A nanobody against MalT, change by change

The starting design was a 120-residue nanobody modelled with its CDR loops against a largely helical surface of MalT, a helix-turn-helix transcriptional regulator from Methylobacterium oxalidis. All structures and binding effects described here came from computation, not experiment.

Target sequence, possibly a single domain: MKEPQKILSLTPGILKLSDTFTHREKEIINCVLLGLSNREIASELFISENTVKTHLYNIYQKYGVRNRTSLLHKLNHKP

Starting design: QVQLQESGGGLVQPGGSLRLSCAASGSISSINQMGWYRQAPGKQREQVATIFDDGSADYADSVKGRFTISRDNAKNTVYLQMNSLKPEDTAVYYCNAATLRDDEGGEESWGQGTQVTVSS

Structure prediction before any mutation:
């Protein structure tokens, strides 16, 4: 297992996208950073809007945030 | 109130294959995703593969291209086909189902787990 990077990826405020994020989750995070709505993300990735919401739920749990605004804040204000 | 029953684990040589099954029962109409997690001794539980209600799938990087998740809606069962198995795939594999709620997050259900051992 890799050193503390896995642990650090679960710590709020660290800009290492965790090894626990899947490729699709990273794609969704990138779309959020680009300012895309859930509907736009769904269209871009060829999945349903409900599936986008489900991915975001998983991302929020992994990153320790509760909503899109908090996600964007952490991604834009990382130390 | 979703019940999950896994099967299909076992002992296999490196390079071999196994197919895991997870049958869901109970309040299954509200499930938004089903999938597989695994936990090796001394390690944290990690996502392996997830299938969503639109049929799309998502995989951990470590298994992409080797594992395939699929679903049989008539049987309310998800499968994990595991090919090209490696010793590092050795773990207890757990089936998981999640139901999202409004702004409160969601509910998760877990199976009992099935052991997969990849050893020469």
């Amino acid at each position: 297992m890799k050193e503390p990077q896995k642990i650090l990826s679960l710590t709020p405020g660290i800009l290492k996208l965790s090894d626990t994020f899947t490729h699709r989750e990273k794609e969704i995070i990138n779309c959020v950073l680009l300012g895309l709505s859930n509907r736009e993300i769904a269209s871009e990735l060829f999945i349903s809007e409900n599936t986008v919401k489900t991915h975001l739920y998983n991302i929020y749990q992994k990153y320790g945030v509760r909503n899109r605004t908090s996600l964007l804040h952490k991604l834009n204000h990382k130390p | 109130q979703v019940q999950l029953q896994e099967s299909g684990g076992g002992l296999v040589q490196p390079g071999g294959s196994l197919r895991l099954s997870c049958a869901a029962s109970g309040s299954i109409s509200s499930i938004n995703q089903m999938g597989w997690y695994r936990q090796a001794p001394g390690k944290q539980r990690e996502q392996v593969a997830t299938i969503f209600d639109d049929g799309s799938a998502d995989y951990a990087d470590s298994v992409k291209g080797r594992f395939t998740i699929s679903r049989d809606n008539a049987k309310n069962t998800v499968y994990l086909q595991m090919n090209s198995l490696k010793p590092e795939d050795t773990a207890v594999y757990y089936c998981n189902a999640a139901t999202l709620r409004d702004d409160e997050g969601g509910e998760e259900s877990w199976g009992q787990g099935t052991q997969v051992t990849v050893s020469s």

Numbering runs sequentially along each chain, without an antibody scheme. In the binder's CDR2, F52 lay against target T51, T54 and H55, while D53 hydrogen-bonded to target N50, D54 to target S48 and T51, and D58 to target T22. Binder L100, in CDR3, rested on target K53, T54 and Y57. Binder Q33, in CDR1, hydrogen-bonded to target N58, and framework Q47 to target K62.

Step 1. E104->Y and G106->A changed CDR3, where E104 had no lasting contact and G106 grazed target Y57. Introduced into the starting design, they produced a predicted gain in binding, and both were carried forward. A106 settled against target Y57, while Y104 brushed target R66. The added methyl probably suited the aromatic ring, though either change could have contributed.

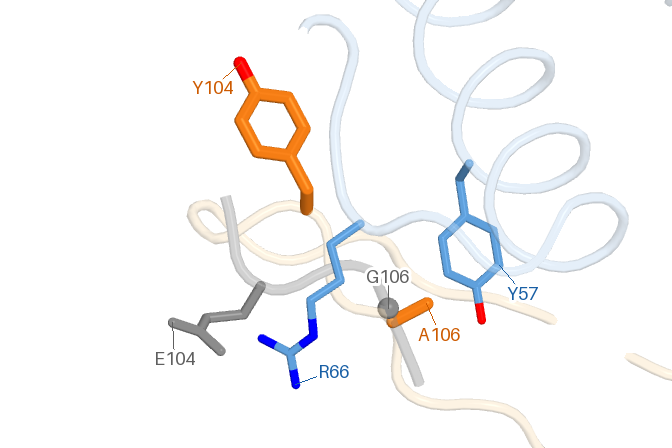
E104->Y and G106->A near target Y57 and R66, with old side chains gray, new ones orange and target residues blue. Here and below, any dashes link polar atoms that lie close in one sampled model; the description keeps to bonds found in a majority of the models.

Step 2. F52->Y and D53->S altered CDR2, where F52 lay on target T51, T54 and H55, and D53 now only skimmed target S48, N50 and T51. Following these changes, the binder was predicted to bind far more weakly. No reliable pose emerged, leaving no contacts to explain why.

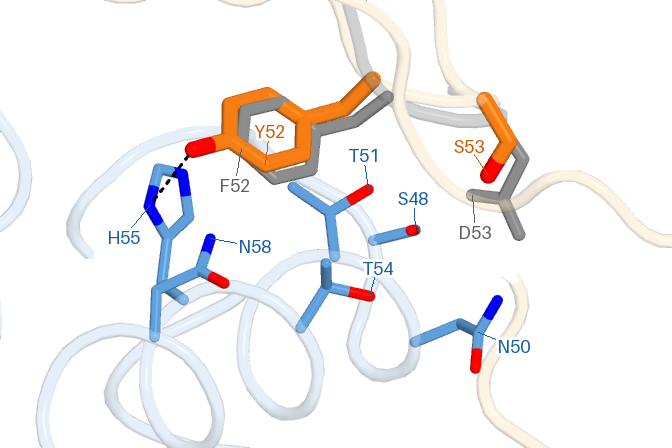
F52->Y and D53->S beside target N50, T51, T54 and H55.

Step 3. L100->F and Y104->F replaced the CDR3 leucine resting on target K53, T54 and Y57 and the tyrosine brushing target R66. With them, the modelled complex seemed more loosely bound. F104 met target Y60, but F100 lost target K53, and binder E108 lost a hydrogen bond to target Y57. A rigid ring may have fitted leucine's space poorly.

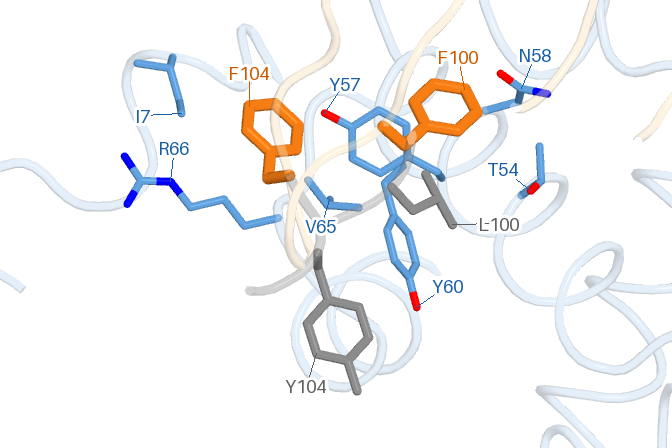
L100->F and Y104->F with target T54, Y57, Y60 and R66.

Step 4. D53->S and L100->N paired CDR2's light contact near target N50 with CDR3's contact on target K53, T54 and Y57. Introduced into the running best, they produced a large predicted loss. N100 kept only target T54, and binder E108 again lost its hydrogen bond, although the backbone of binder A106 gained one to target Y57. A short polar amide probably could not replace leucine's hydrophobic surface.

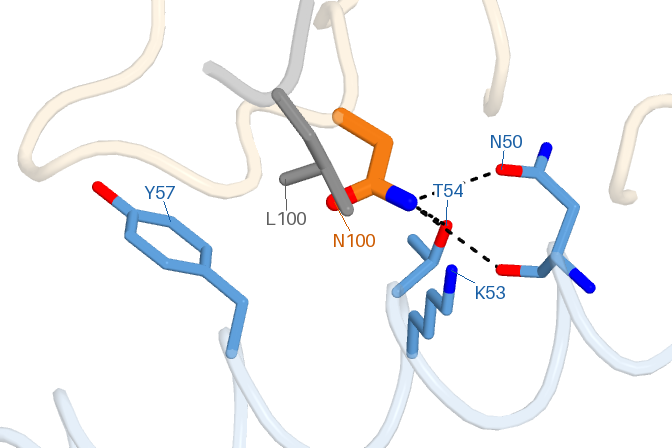
L100->N with target N50, K53, T54 and Y57.

Step 5. F52->A and D54->T removed CDR2's ring on target T51, T54 and H55 and its carboxylate bonded to target S48 and T51. Following these changes, predicted binding was much weaker. The binder had no dependable pose, plausibly because packing and hydrogen bonds were stripped away together.

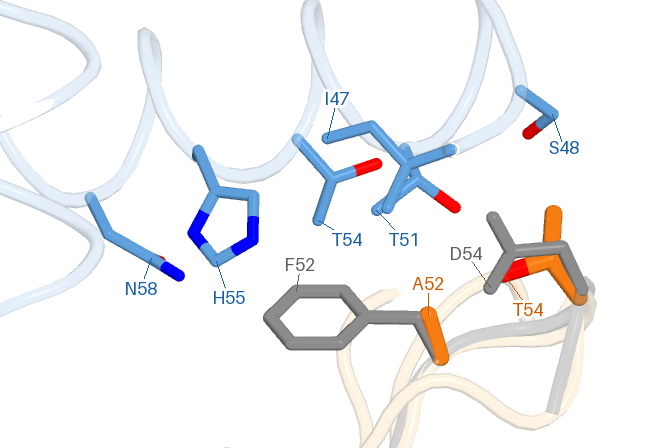
F52->A and D54->T, overlaid on the earlier pose, with target S48, T51, T54 and H55.

Step 6. N32->D changed a CDR1 residue grazing target T54, and F52->Y added a hydroxyl to the ring on target T51, T54 and H55. With both, the modelled complex seemed more loosely bound. Yet Y52 kept those partners, and D32 hydrogen-bonded to target N50. The contacts did not explain the loss, though shedding water from new polar groups may have been costly.

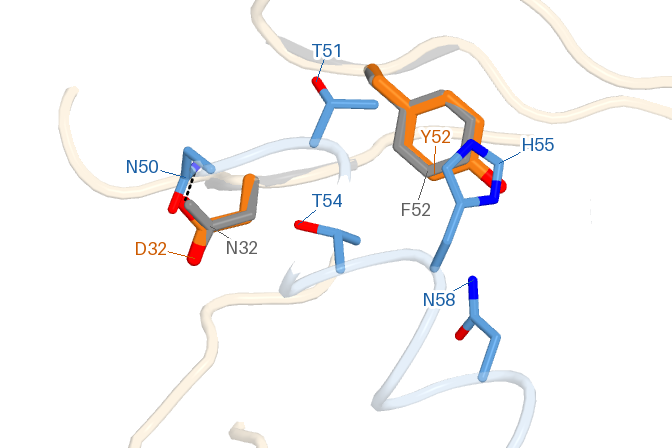
N32->D and F52->Y with target N50, T51, T54 and H55.

Step 7. S56->T and A57->T changed CDR2, where S56 lightly touched target I47 and T51 and A57 had no lasting partner. Introduced into the running best, they produced a predicted gain, and both were kept. T56 rested against target I47, in a loop, while binder T57 stayed clear. Threonine's methyl likely suited the hydrophobic isoleucine, although an indirect contribution from binder T57 remained possible.

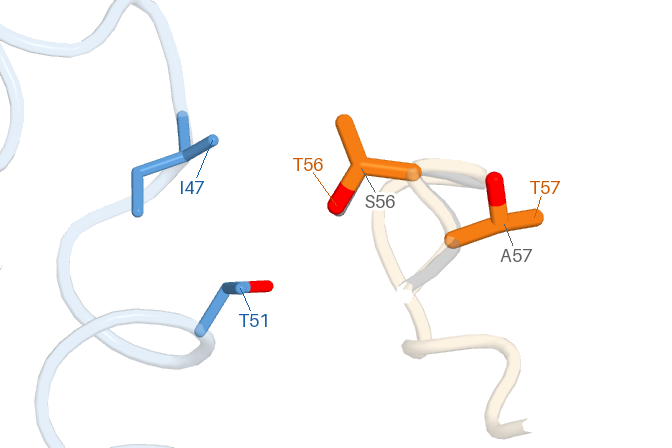
S56->T and A57->T near target I47 and T51.

Step 8. F52->Y returned to the ring on target T51, T54 and H55, alongside R101->V at a CDR3 position without lasting contact. Following these changes, the binder was expected to bind far more weakly. Y52 kept its packing and even hydrogen-bonded to target H55, while V101 stayed clear. The contacts gave no explanation, but tyrosine here had now accompanied losses with different partner changes.

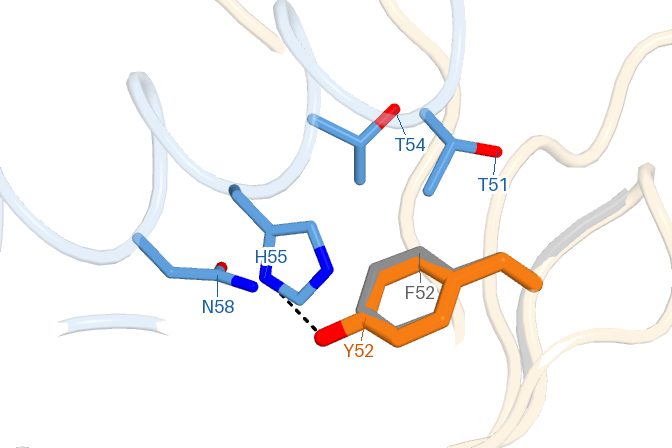
F52->Y with target T51, T54, H55 and N58.

Step 9. D58->Y replaced a CDR2 aspartate that hydrogen-bonded to target T22, lay against target R24 and H55, and sat near the like-charged target E25. A98->L enlarged a CDR3 residue with no regular partner. With both, the modelled complex seemed about as tightly bound, and the running best stood. The binder shifted, Y58 kept only packing on target T22, and L98 reached target Y57 as binder E108 left it. New packing and relief from repulsion may have offset the lost contacts.

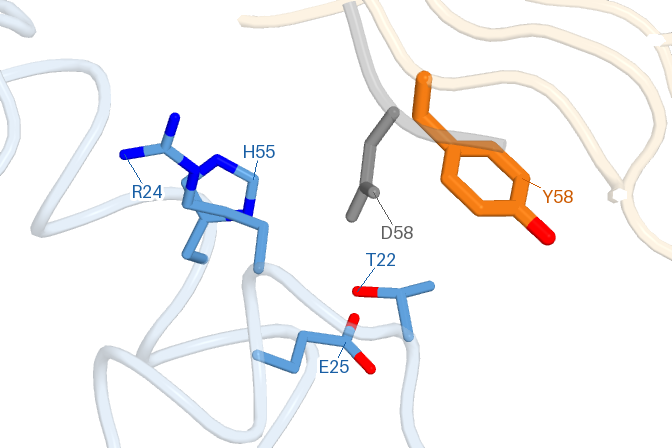
D58->Y with target T22, R24, E25 and H55.

Step 10. D58->S shortened that aspartate on target T22, R24 and H55, and Y59->H changed its CDR2 neighbor, which skimmed target T22. Introduced into the running best, they produced a predicted loss. H59 still skimmed T22, while S58 lost the hydrogen bond and its reach to target R24 and H55. Unlike in step 9, no new packing appeared that might compensate.

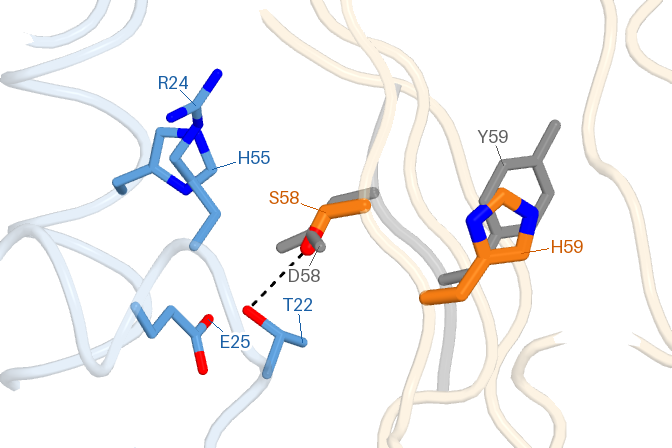
D58->S and Y59->H with target T22, R24, E25 and H55.

Step 11. F52->L and T56->F changed the CDR2 residues lying on the target's T51, T54 and H55 patch and on target I47, respectively. Following them, predicted binding was much weaker. L52 lost target T51, F56 moved to target R24 and H55, and the binder shifted. Binder D58 gained a salt bridge to target K62, but binder D54 lost its hydrogen bonds to target S48, which probably mattered more.

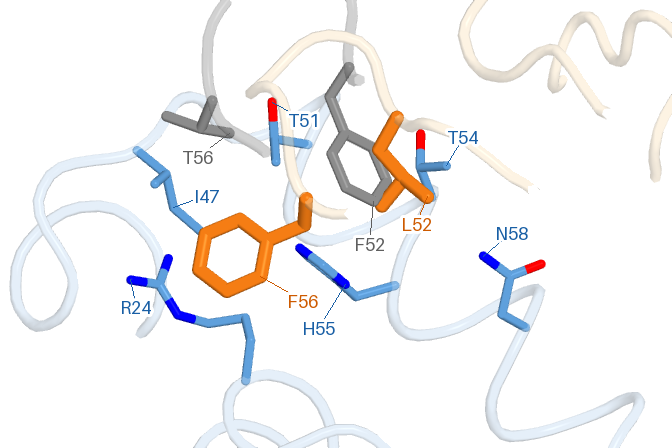
F52->L and T56->F with target R24, I47, T51, T54 and H55.

Step 12. D54->E lengthened the CDR2 carboxylate bonded to target S48 and T51, and L100->M replaced the CDR3 leucine on target K53, T54 and Y57. With these, the modelled complex seemed far more loosely bound. No trustworthy pose remained. Both changes preserved chemical character, suggesting that length and shape mattered at one or both sites.

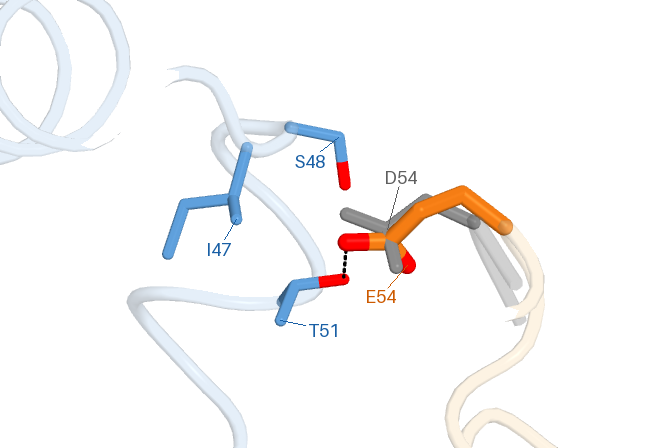
D54->E with target I47, S48 and T51.

Step 13. L100->I and D103->P changed CDR3, where L100 lay on target K53, T54 and Y57 and D103 grazed target Y60. Introduced into the running best, they produced a predicted loss. I100 missed target K53, as phenylalanine and asparagine had, and P103 had no lasting contact. Leucine's branching may have fitted better, though proline could also have constrained the loop.

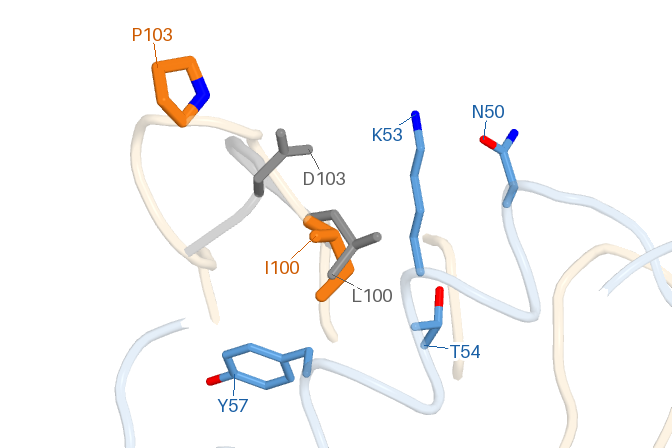
L100->I and D103->P with target N50, K53, T54 and Y57.

Step 14. F52->T and D103->N changed the CDR2 ring on target T51, T54 and H55 and the CDR3 aspartate grazing target Y60. Following them, the binder was predicted to bind far more weakly. T52 lost target T51, N103 stayed clear, and the pose moved, with binder D54 trading target S48 for target R24 and H55. The ring had probably helped hold CDR2 in place.

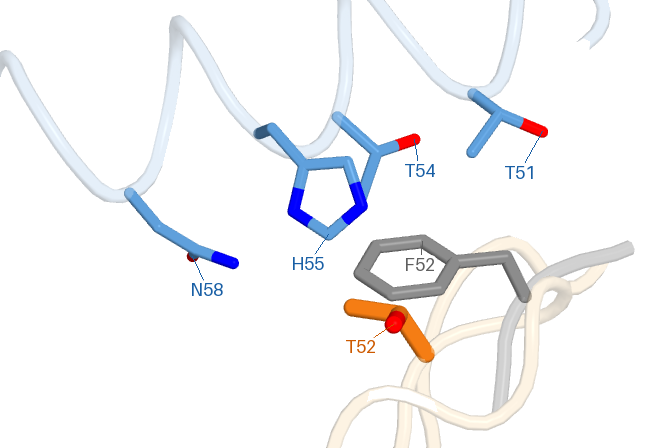
F52->T with target T51, T54, H55 and N58.

Step 15. F52->L revisited the same ring, while E108->K reversed the charge of a CDR3 residue that lay against and hydrogen-bonded to target Y57. With both, the modelled complex seemed much more loosely bound. K108 only brushed Y57, L52 missed target T51, and binder D54 again left target S48 as the pose shifted. This recurring slip suggested that smaller side chains could not seat CDR2 as phenylalanine did.

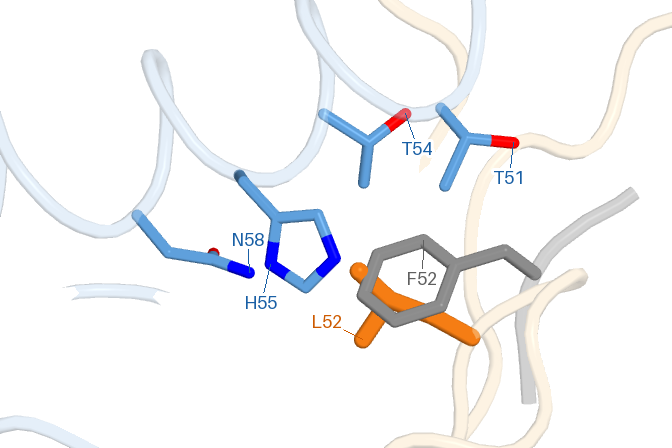
F52->L with target T51, T54, H55 and N58.

Step 16. N32->L changed the CDR1 residue skimming target N50 and T54, and Y104->N replaced the CDR3 tyrosine, which by now rested on target N67. Introduced into the running best, they produced a large predicted loss. L32 still only skimmed its partners, N104 merely grazed target Y57, and binder L100 lost target T54. The tyrosine may have steadied CDR3.

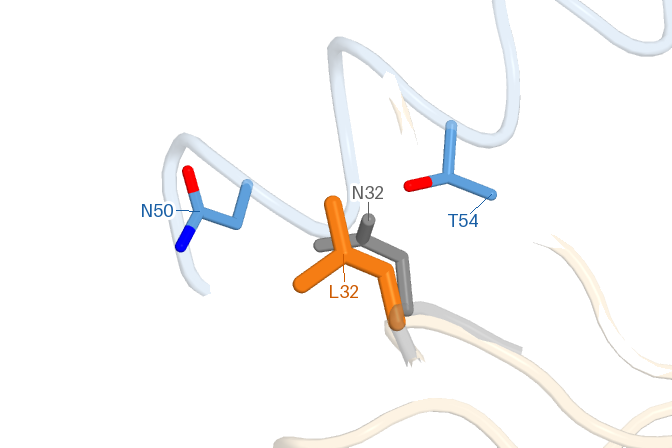
N32->L with target N50 and T54.

Step 17. N32->D and D58->Y combined CDR1's light contact on target N50 and T54 with CDR2's contact on target T22, R24 and H55. Following them, predicted binding was far weaker. No convincing pose was found. Binder Y58 had been tolerated in step 9, so the cause may have been binder D32, the absence of binder L98, or both.

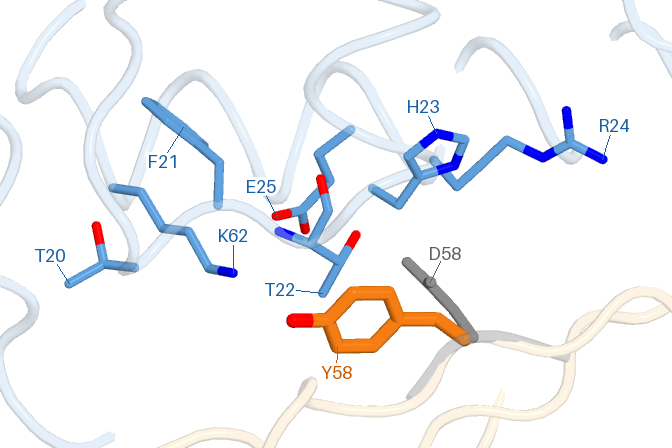
D58->Y, overlaid on the earlier pose, with target T22, R24, E25 and K62.

Step 18. Y59->L changed the CDR2 residue skimming target T22, and A106->G removed CDR3's methyl from target Y57. With these, the modelled complex seemed far more loosely bound. L59 still skimmed T22, but G106 only grazed Y57. This echoed step 1 and suggested that the methyl mattered, although the change at binder position 59 may have shared the cost.

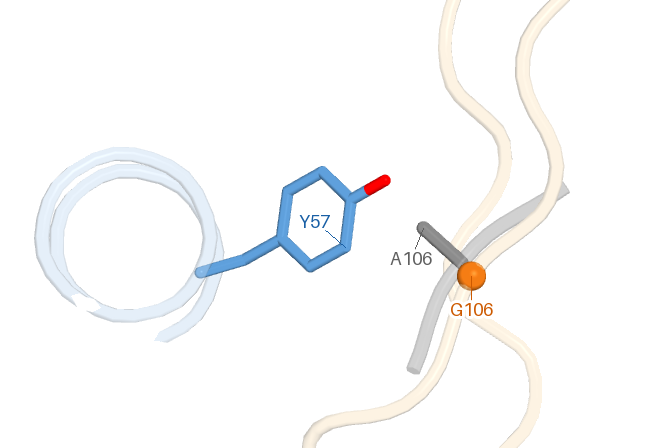
A106->G beside target Y57.

The overall best came from step 7 and carried S56->T, A57->T, E104->Y and G106->A. It was predicted to bind far better than the starting design, with moderate confidence in its modelled interface.

Final design: QVQLQESGGGLVQPGGSLRLSCAASGSISSINQMGWYRQAPGKQREQVATIFDDGTTDYADSVKGRFTISRDNAKNTVYLQMNSLKPEDTAVYYCNAATLRDDYGAEESWGQGTQVTVSS

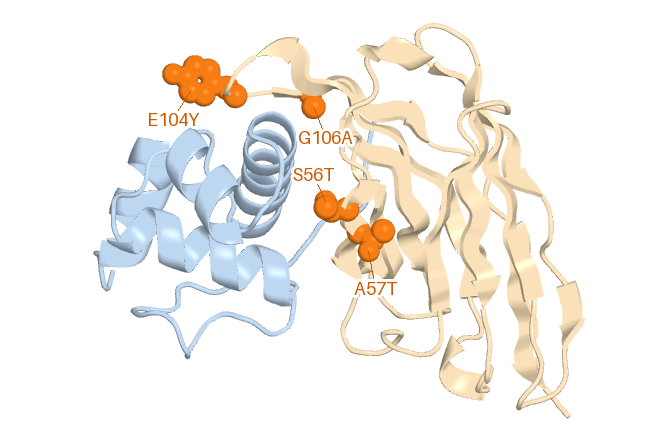
The final complex, with the target pale blue, the binder pale orange and side chains differing from the start as orange spheres.

Because changes always came in pairs, the preferences at individual positions remained inferences. The predictions favored a binder with phenylalanine at 52 over the target's helical T51, T54 and H55, a short carboxylate at 54 bonded to target S48 and T51, and leucine at 100 spanning target K53, T54 and Y57. Around that core, they favored small methyl-bearing side chains, binder T56 on target I47 and binder A106 on target Y57, with binder E108 bonded to target Y57 and binder Y104 against target N67. Binder Q33 and Q47 retained their hydrogen bonds but were never varied, and binder D58 was replaced without predicted loss only alongside A98->L.

The predictions disfavored shrinking binder F52 or giving it a hydroxyl, reshaping binder D54 or L100, returning binder position 106 to glycine, and trading the hydrogen bonds to target S48 for new salt bridges elsewhere.